Tuning a minibinder against a bacterial cupin

The target, a mannose-6-phosphate isomerase-like protein of the cupin superfamily: MPAWLVPGPFPAEFMTDERCSITELLNIDESPDASLALARVAPGVTTRLHAVTGTTECYVILAGHGVVEVDGTPEAVSPGDRIVIPAGVAQRITATGAAPLEFHCVCTPRFRPANYVDLGDPPPATAPARRSPR

The starting minibinder, 81 residues long: PGTGKEVDSEEGINASLDALANQITRKLAKKKKGESKETVQAALDLIDRMIVKYYKRIKNSPYGTPKQMKRLLALAKRAKQ

In silico complex, binder last:
Amino acid sequence: MPAWLVPGPFPAEFMTDERCSITELLNIDESPDASLALARVAPGVTTRLHAVTGTTECYVILAGHGVVEVDGTPEAVSPGDRIVIPAGVAQRITATGAAPLEFHCVCTPRFRPANYVDLGDPPPATAPARRSPR
Amino acid sequence: PGTGKEVDSEEGINASLDALANQITRKLAKKKKGESKETVQAALDLIDRMIVKYYKRIKNSPYGTPKQMKRLLALAKRAKQ
């Protein structure tokens, strides 16, 4: 097996204390500069407020609808939206439609559990802003 | 998103203090920029909860150090400026 090939299947999906499920699509020592996860949030669920130090995280919305809070500012999100969250910035996301919210999480450099910081469960920011159509 | 659970280690505690420092910096920037009193107060409320949580964590963890406690107290003072 070539060193550059990570054979399937993907690792098993697991539920987090953050209230989302995660599949670690790629997070290995051989790829220190990037990791990729698939996250799923059940309808109506808000993840815990948290920050990840030392890495930039990008959500790539694949399916469903939600509201992301970045640094306390809520914004509605839909498939195709990308959310860039700088290292150490408070974040959480809520699934708002009837279907699960599904998104990739890209971390540069790779996600490491020691960099995860739980910020608790404060009340949501004020009602989500409605974005004007573009 | 991640594991959803903080790691009880010196590294994990330092990550928490880094996050607190960042939140304080961002709150001070919001105040200087003239954001609403409600926005600045919400940022301060989060910072206050973090300070209480991290004080307990450093004090009670076998991985907590005096240097980390000194850093936390300095951050708490900075947050009130």
């Amino acid at each position: 097996m070539p060193a550059w090939l990570v054979p399937g299947p993907f690792p098993a999906e697991f539920m987090t204390d953050e209230r989302c499920s995660i599949t670690e699509l790629l997070n290995i020592d051989e790829s220190p500069d990037a990791s990729l996860a698939l996250a799923r949030v059940a309808p109506g669920v808000t993840t815990r407020l948290h920050a990840v130090t030392g890495t930039t995280e990008c959500y790539v919305i694949l399916a469903g609808h939600g509201v992301v809070e970045v640094d306390g500012t809520p914004e509605a999100v839909s498939p195709g939206d990308r959310i860039v969250i700088p290292a150490g910035v408070a974040q959480r996301i809520t699934a708002t439609g009837a279907a699960p919210l599904e998104f990739h999480c890209v971390c540069t450099p790779r996600f490491r559990p020691a960099n995860y910081v739980d910020l608790g469960d404060p009340p949501p920011a004020t009602a989500p802003a409605r974005r004007s159509p573009r | 998103p991640g594991t959803g659970k903080e790691v009880d280690s010196e590294e994990g505690i330092n990550a928490s203090l880094d996050a607190l420092a960042n939140q304080i910096t961002r709150k001070l920037a919001k105040k200087k920029k003239g954001e609403s009193k409600e926005t600045v107060q919400a940022a301060l409320d989060l910072i206050d909860r973090m300070i209480v949580k991290y004080y307990k964590r450093i004090k009670n963890s076998p991985y907590g150090t005096p240097k980390q406690m000194k850093r936390l107290l300095a951050l708490a003072k900075r947050a009130k400026q």

The binder's N-terminal loop reaches into a pocket lined by the target's I22, Y59, F103 and C105, passes the acidic D17 and E18, and runs along the stretch from P113 to D118. Its first helix lies across N115, V117, the loop around G88, and D71, while its second meets L49, D118 and L119. All structures here are models, and whether a swap helps, hurts or leaves binding alone is computed, not measured. Each candidate is made from the running best and compared with it.

We begin with E6N. The binder's E6 lies along the target's Y116, V117 and D118 and hydrogen-bonds to the D118 backbone. Taken on its own, E6N is predicted to disfavor binding strongly. The model cannot place this binder with confidence, so there are no new contacts to read. Asparagine is shorter and uncharged, and may be unable to make the same backbone bond. E6 stays.

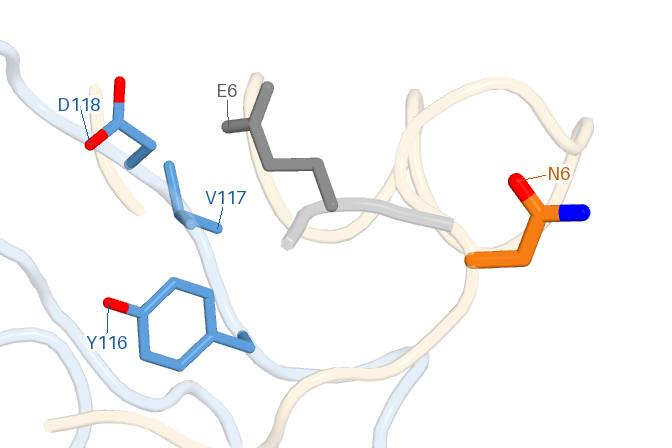
E6N near the target's Y116, V117 and D118, with the models superimposed, the old side chain gray, the new one orange and target residues blue. Each close-up shows one of several predicted models, with close polar atoms joined by dashes; the text follows the consensus of the predictions, so the two can differ.

The next candidate pairs M50S with K53R in the second helix. M50 rests against the target's L119, and K53 holds D118 by a salt bridge and a bond to its backbone. Against the target, the pair makes for a far worse predicted binder, with no reliable placement. Serine gives up a hydrophobic surface while arginine keeps the charge, so I suspect M50S, though this candidate cannot separate them.

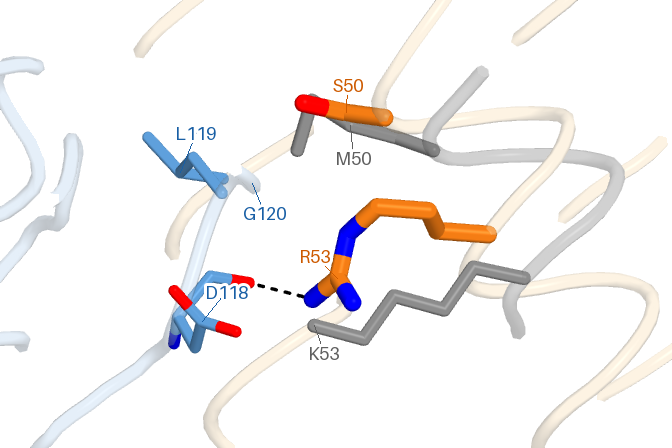
M50S and K53R with the target's D118, L119 and G120.

Then come G4A and S16N. The binder's G4 only skims the target's T16, D17, E18 and Y116, and S16 skims V117. This variant comes out with a gain in predicted affinity and becomes the running best. A4 settles against D17, E18 and Y116, N16 stays peripheral, and the binder's N22 moves its hydrogen bond from the backbone of G88 to that of A87. The added methyl may fill a small gap, but either swap could be responsible.

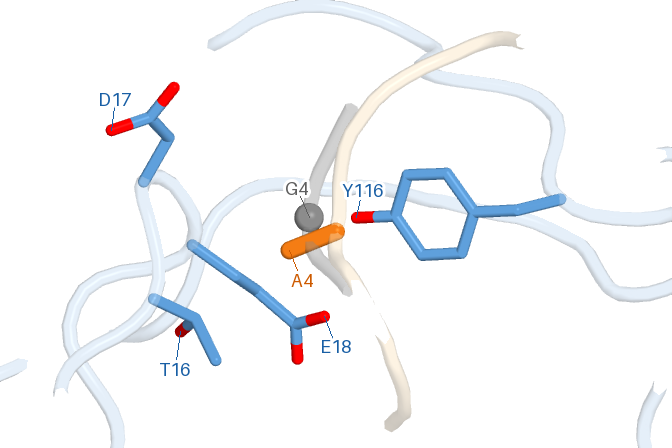
G4A beside the target's T16, D17, E18 and Y116.

N22F and K53S change both helices. N22 is bonded to the target's A87 backbone and leans on G88, while K53 pairs with D118. With these swaps, modelled binding weakens sharply. F22 still meets G88, but S53 merely brushes P122, the binder shifts, and its loop loses contact with P113, E18 and V117. The missing salt bridge and the bulky ring are both plausible causes.

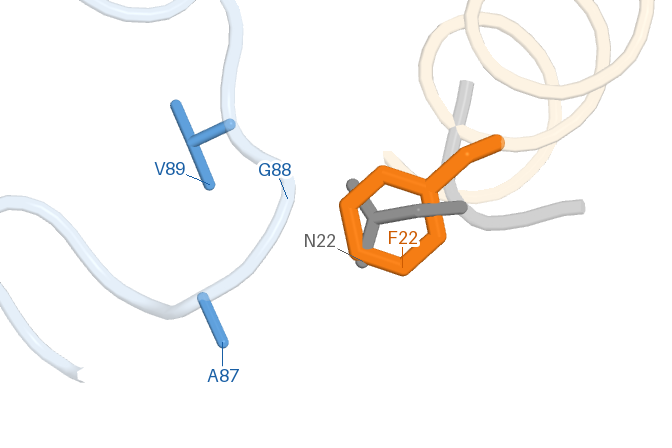
N22F against the target's A87, G88 and V89.

T3N replaces a loop threonine that rests on the target's P113. Taken on its own, it appears binding-neutral in the model. N3 makes only glancing contact with F14, T16, E24 and F111. Elsewhere the binder's K5 gains a salt bridge to D17 and its L46 meets L49, while P1 loses I22. These small trades may cancel, and T3 is kept.

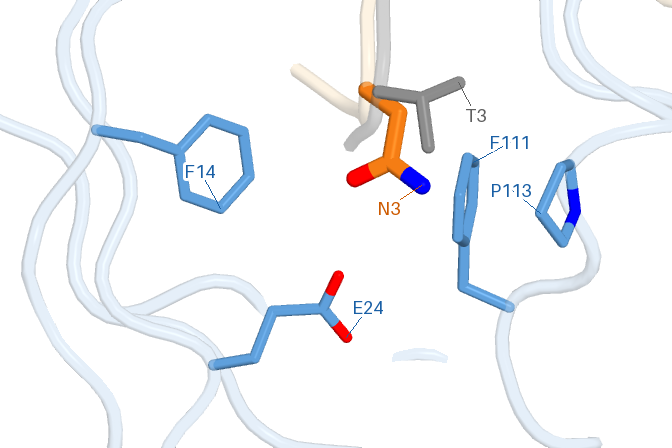
T3N among the target's F14, E24, F111 and P113.

E6L returns to the glutamate that lies against the target's V117 and D118 and bonds to the D118 backbone. The swap makes for a far worse binder by prediction, and no trustworthy complex emerges. Leucine offers a hydrophobic surface but no side-chain hydrogen bond, which suggests that covering V117 is not enough.

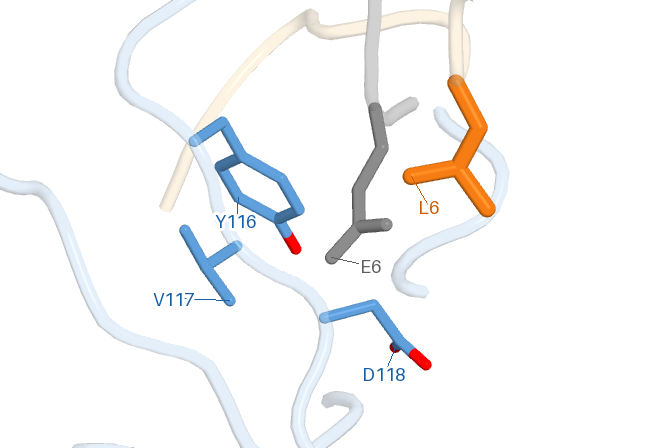
E6L alongside the target's Y116, V117 and D118.

A4V and K5R alter neighboring loop residues. A4 sits against the target's D17, E18 and Y116, and K5 lightly touches P113 and Y116. The computed result is a loss in affinity. R5 does form a salt bridge with D17, but V4 only grazes T16, D17 and Y116, and the binder's L46 leaves L119. A branched side chain may fit poorly at position 4, though the arginine could share the blame.

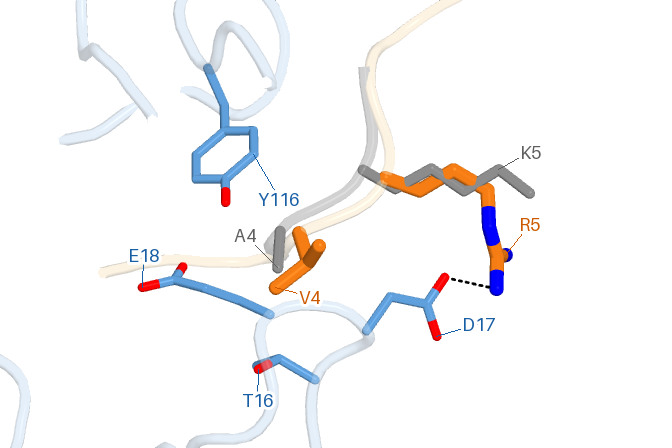
A4V and K5R near the target's T16, D17, E18 and Y116.

The following candidate combines A4L with N22Y, replacing the alanine beside the target's D17, E18 and Y116 and the asparagine at A87 and G88. With both, predicted binding falls steeply. L4 lies against T16 and F111 instead, and Y22 covers G88 and V89 without the hydrogen bond. The binder's P1 loses I22, Y59 and C105, so my guess is that the leucine levers the N-terminus out of its pocket, though the tyrosine is not cleared.

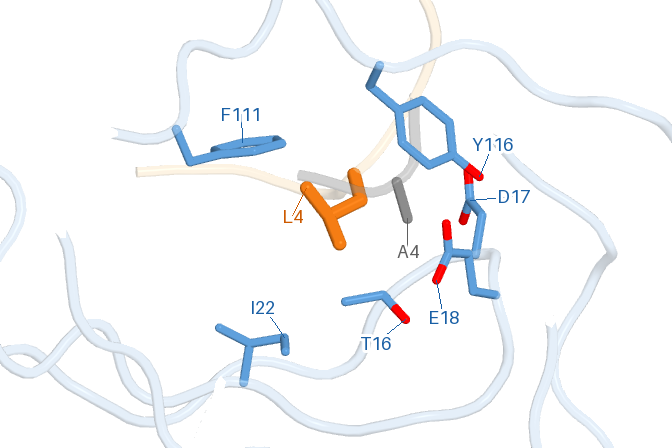
A4L amid the target's T16, D17, E18, I22, F111 and Y116.

G2K puts a long side chain on a glycine that only brushes the target's T16, I22 and F111. By itself, G2K is expected to disfavor binding heavily, and the model finds no convincing arrangement. Despite the acidic residues nearby, there is probably no room for lysine at the pocket entrance, or the chain needs glycine's flexibility.

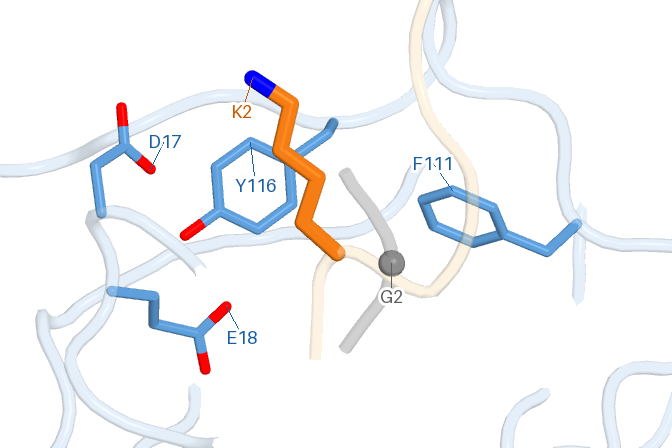
G2K near the target's D17, E18, F111 and Y116.

G12K and N22G both fall in the first helix, where G12 grazes the target's A114 and N22 engages A87 and G88. Together they make for a much poorer predicted binder, whose position is uncertain. Lysine could crowd A114, and glycine at 22 both removes a contact and tends to loosen a helix. I cannot tell which matters more.

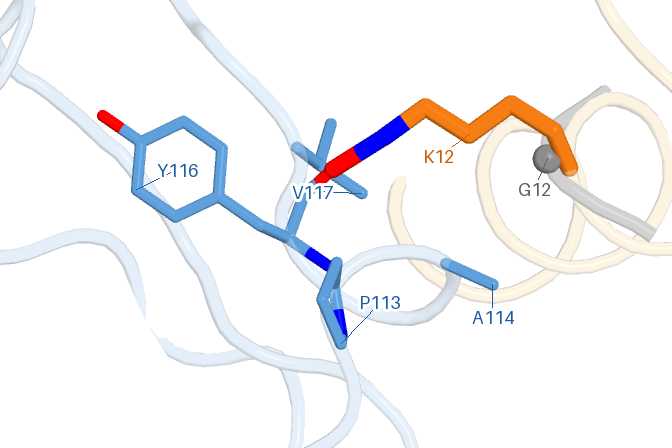
G12K near the target's P113, A114, Y116 and V117.

N22V and Q23L remove hydrogen bonds to the target's backbone, from N22 to A87 and from Q23 to G88. The calculation gives this variant a gain in affinity, and it becomes the running best. V22 nestles against G88 and V89, L23 lightly touches A90 and L119, and the binder's L46 moves from L119 to L49. Exposed hydrogen bonds compete with water, so a compact hydrophobic contact may be worth more here, although the credit belongs to the pair.

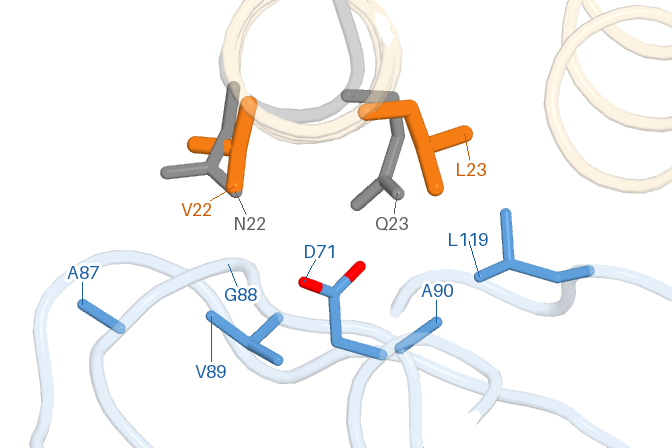
N22V and Q23L with the target's D71, A87, G88, V89, A90 and L119.

A4G restores the original glycine at a position where alanine now just grazes the target's Y116. With A4G, predicted binding improves, and the swap is carried forward. G4 makes only light contacts, but the binder's T3 gains a backbone-to-backbone hydrogen bond with D17, perhaps because glycine lets the loop settle closer. So the earlier gain may have come from S16N, or alanine may have suited only the earlier pose.

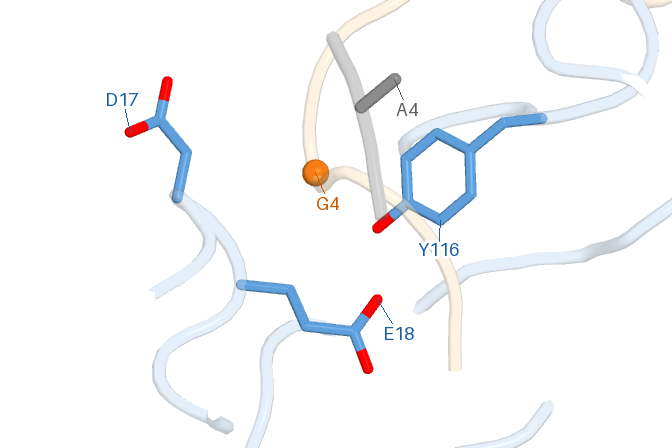
A4G beside the target's D17, E18 and Y116, with the models superimposed.

E6V again replaces the glutamate that meets the target's V117 and the D118 backbone. Taken on its own, it appears to disfavor binding in the model. V6 keeps only a faint contact with D118 and loses the hydrogen bond. Asparagine, leucine and valine all fall short, which suggests that the position needs glutamate's reach together with its polar tip.

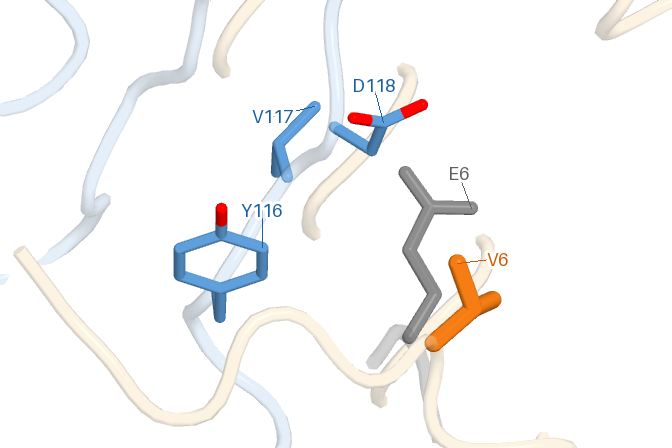
E6V next to the target's Y116, V117 and D118.

V7L and K30R are both conservative swaps. V7 rests on the target's P113 and A114, and K30 holds D71 through a salt bridge and a bond to its backbone. The pair makes for a worse predicted binder. R30 keeps both interactions and adds a hydrogen bond to T73, whereas L7 retains A114 but loses P113. That points tentatively to valine being the better fit.

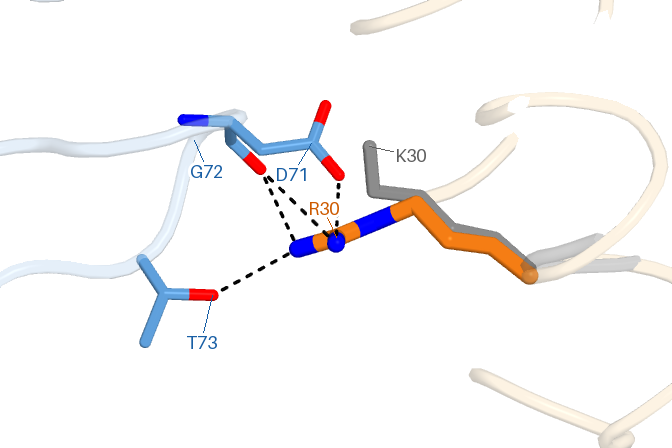
K30R with the target's D71, G72 and T73.

K5M and K30Y each remove a positive charge. In the running best, K5 is salt-bridged to the target's D17 and K30 to D71. The prediction is a large loss in affinity, with no dependable model of the complex. Neither replacement can form a salt bridge, a likely cost on this acidic surface, though their separate shares are unknown.

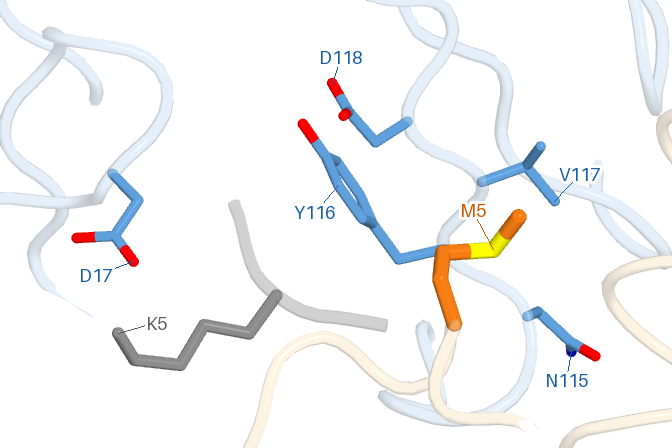
K5M near the target's D17, N115, Y116, V117 and D118, with the models superimposed.

Y54F strips the hydroxyl from a second-helix tyrosine that skims the target's V117, D118 and L119. With Y54F, computed binding holds steady. F54 sits more firmly against V117, but the bond between the binder's T3 and the target's D17 disappears. The hydroxyl seems dispensable, and the running best is unchanged.

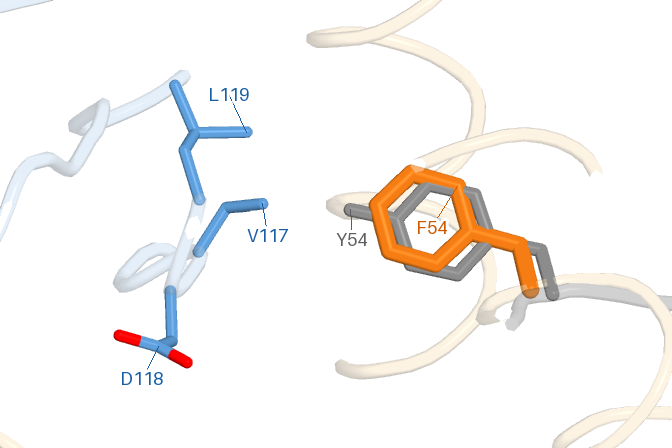
Y54F by the target's V117, D118 and L119.

P1R comes with K53R. P1 occupies the pocket of the target's I22, Y59, F103 and C105, and K53 pairs with D118. Taken together, the swaps are predicted to be roughly binding-neutral and are not adopted. R1 lies against I22, E57, C105 and F111, forms a salt bridge with E24, and uses its backbone to hydrogen-bond to H50, E57 and Q91. These polar contacts may compensate for losing the aromatic ones. R53 keeps the D118 bridge and bonds to its backbone, which adds to my earlier suspicion of M50S.

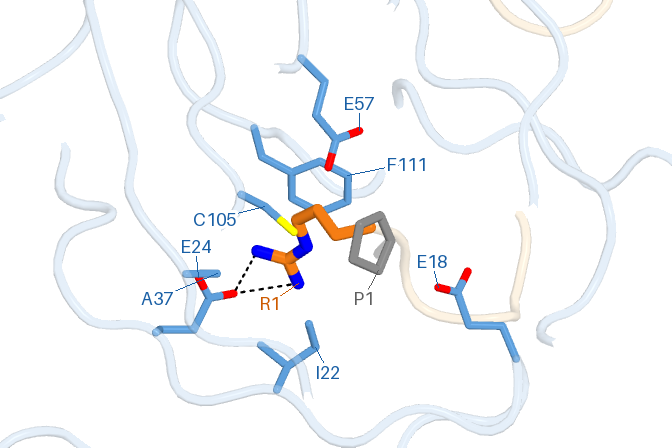
P1R among the target's E18, I22, E24, A37, E57, C105 and F111.

P1A and E6P replace that same pocket proline and the glutamate bonded to the target's D118 backbone. They make for a far worse predicted binder, which the model cannot confidently dock. Alanine would fill less of the pocket, and proline would stiffen the loop and remove the glutamate's bond. Given the other swaps at position 6, E6P alone might explain the result.

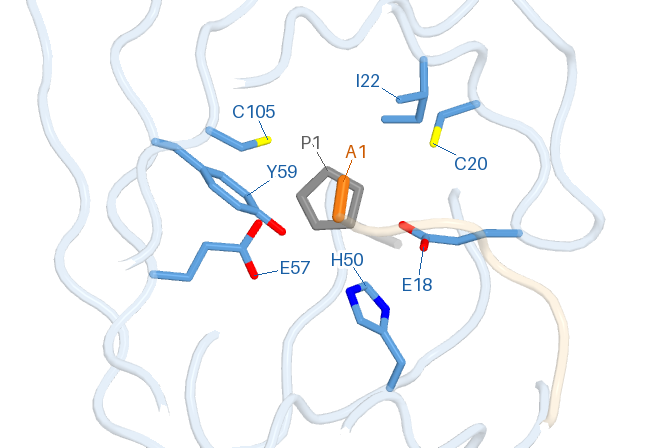
P1A among the target's E18, C20, I22, H50, E57, Y59 and C105.

The best design overall carries S16N, N22V and Q23L, with position 4 back at glycine. It is predicted to bind far better than the start, and its interface is modelled with confidence.

Its sequence: PGTGKEVDSEEGINANLDALAVLITRKLAKKKKGESKETVQAALDLIDRMIVKYYKRIKNSPYGTPKQMKRLLALAKRAKQ

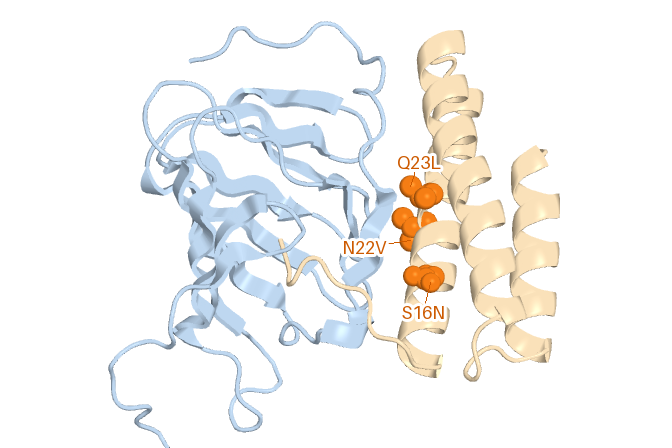
The final complex, with the target pale blue, the binder pale orange and the side chains that differ from the start as orange spheres.

The predictions favor a binder whose first residue fills the pocket around the target's I22 and C105, either proline or, in the company of K53R, arginine. Behind it they favor a slim loop, with glycine at 2 and 4, running close to the target's D17 and E18. Position 3 tolerates threonine or asparagine. Glutamate at 6, bonded to the D118 backbone, is the clearest preference, and valine at 7 appears to suit P113 and A114.

On the helices, the favored design sets a compact valine at 22 against the target's G88 and V89, with leucine beside it at 23, and keeps L46 and M50 against the target's L49 and L119. Positive side chains at binder positions 5, 26, 30 and 53 meet the target's D17, D71 and D118. The models argue against replacing E6 or adding bulk at 2. Less certainly, since these swaps came in pairs, they also argue against anything larger than alanine at 4, rings or glycine at 22, shrinking M50, and giving up the salt bridges.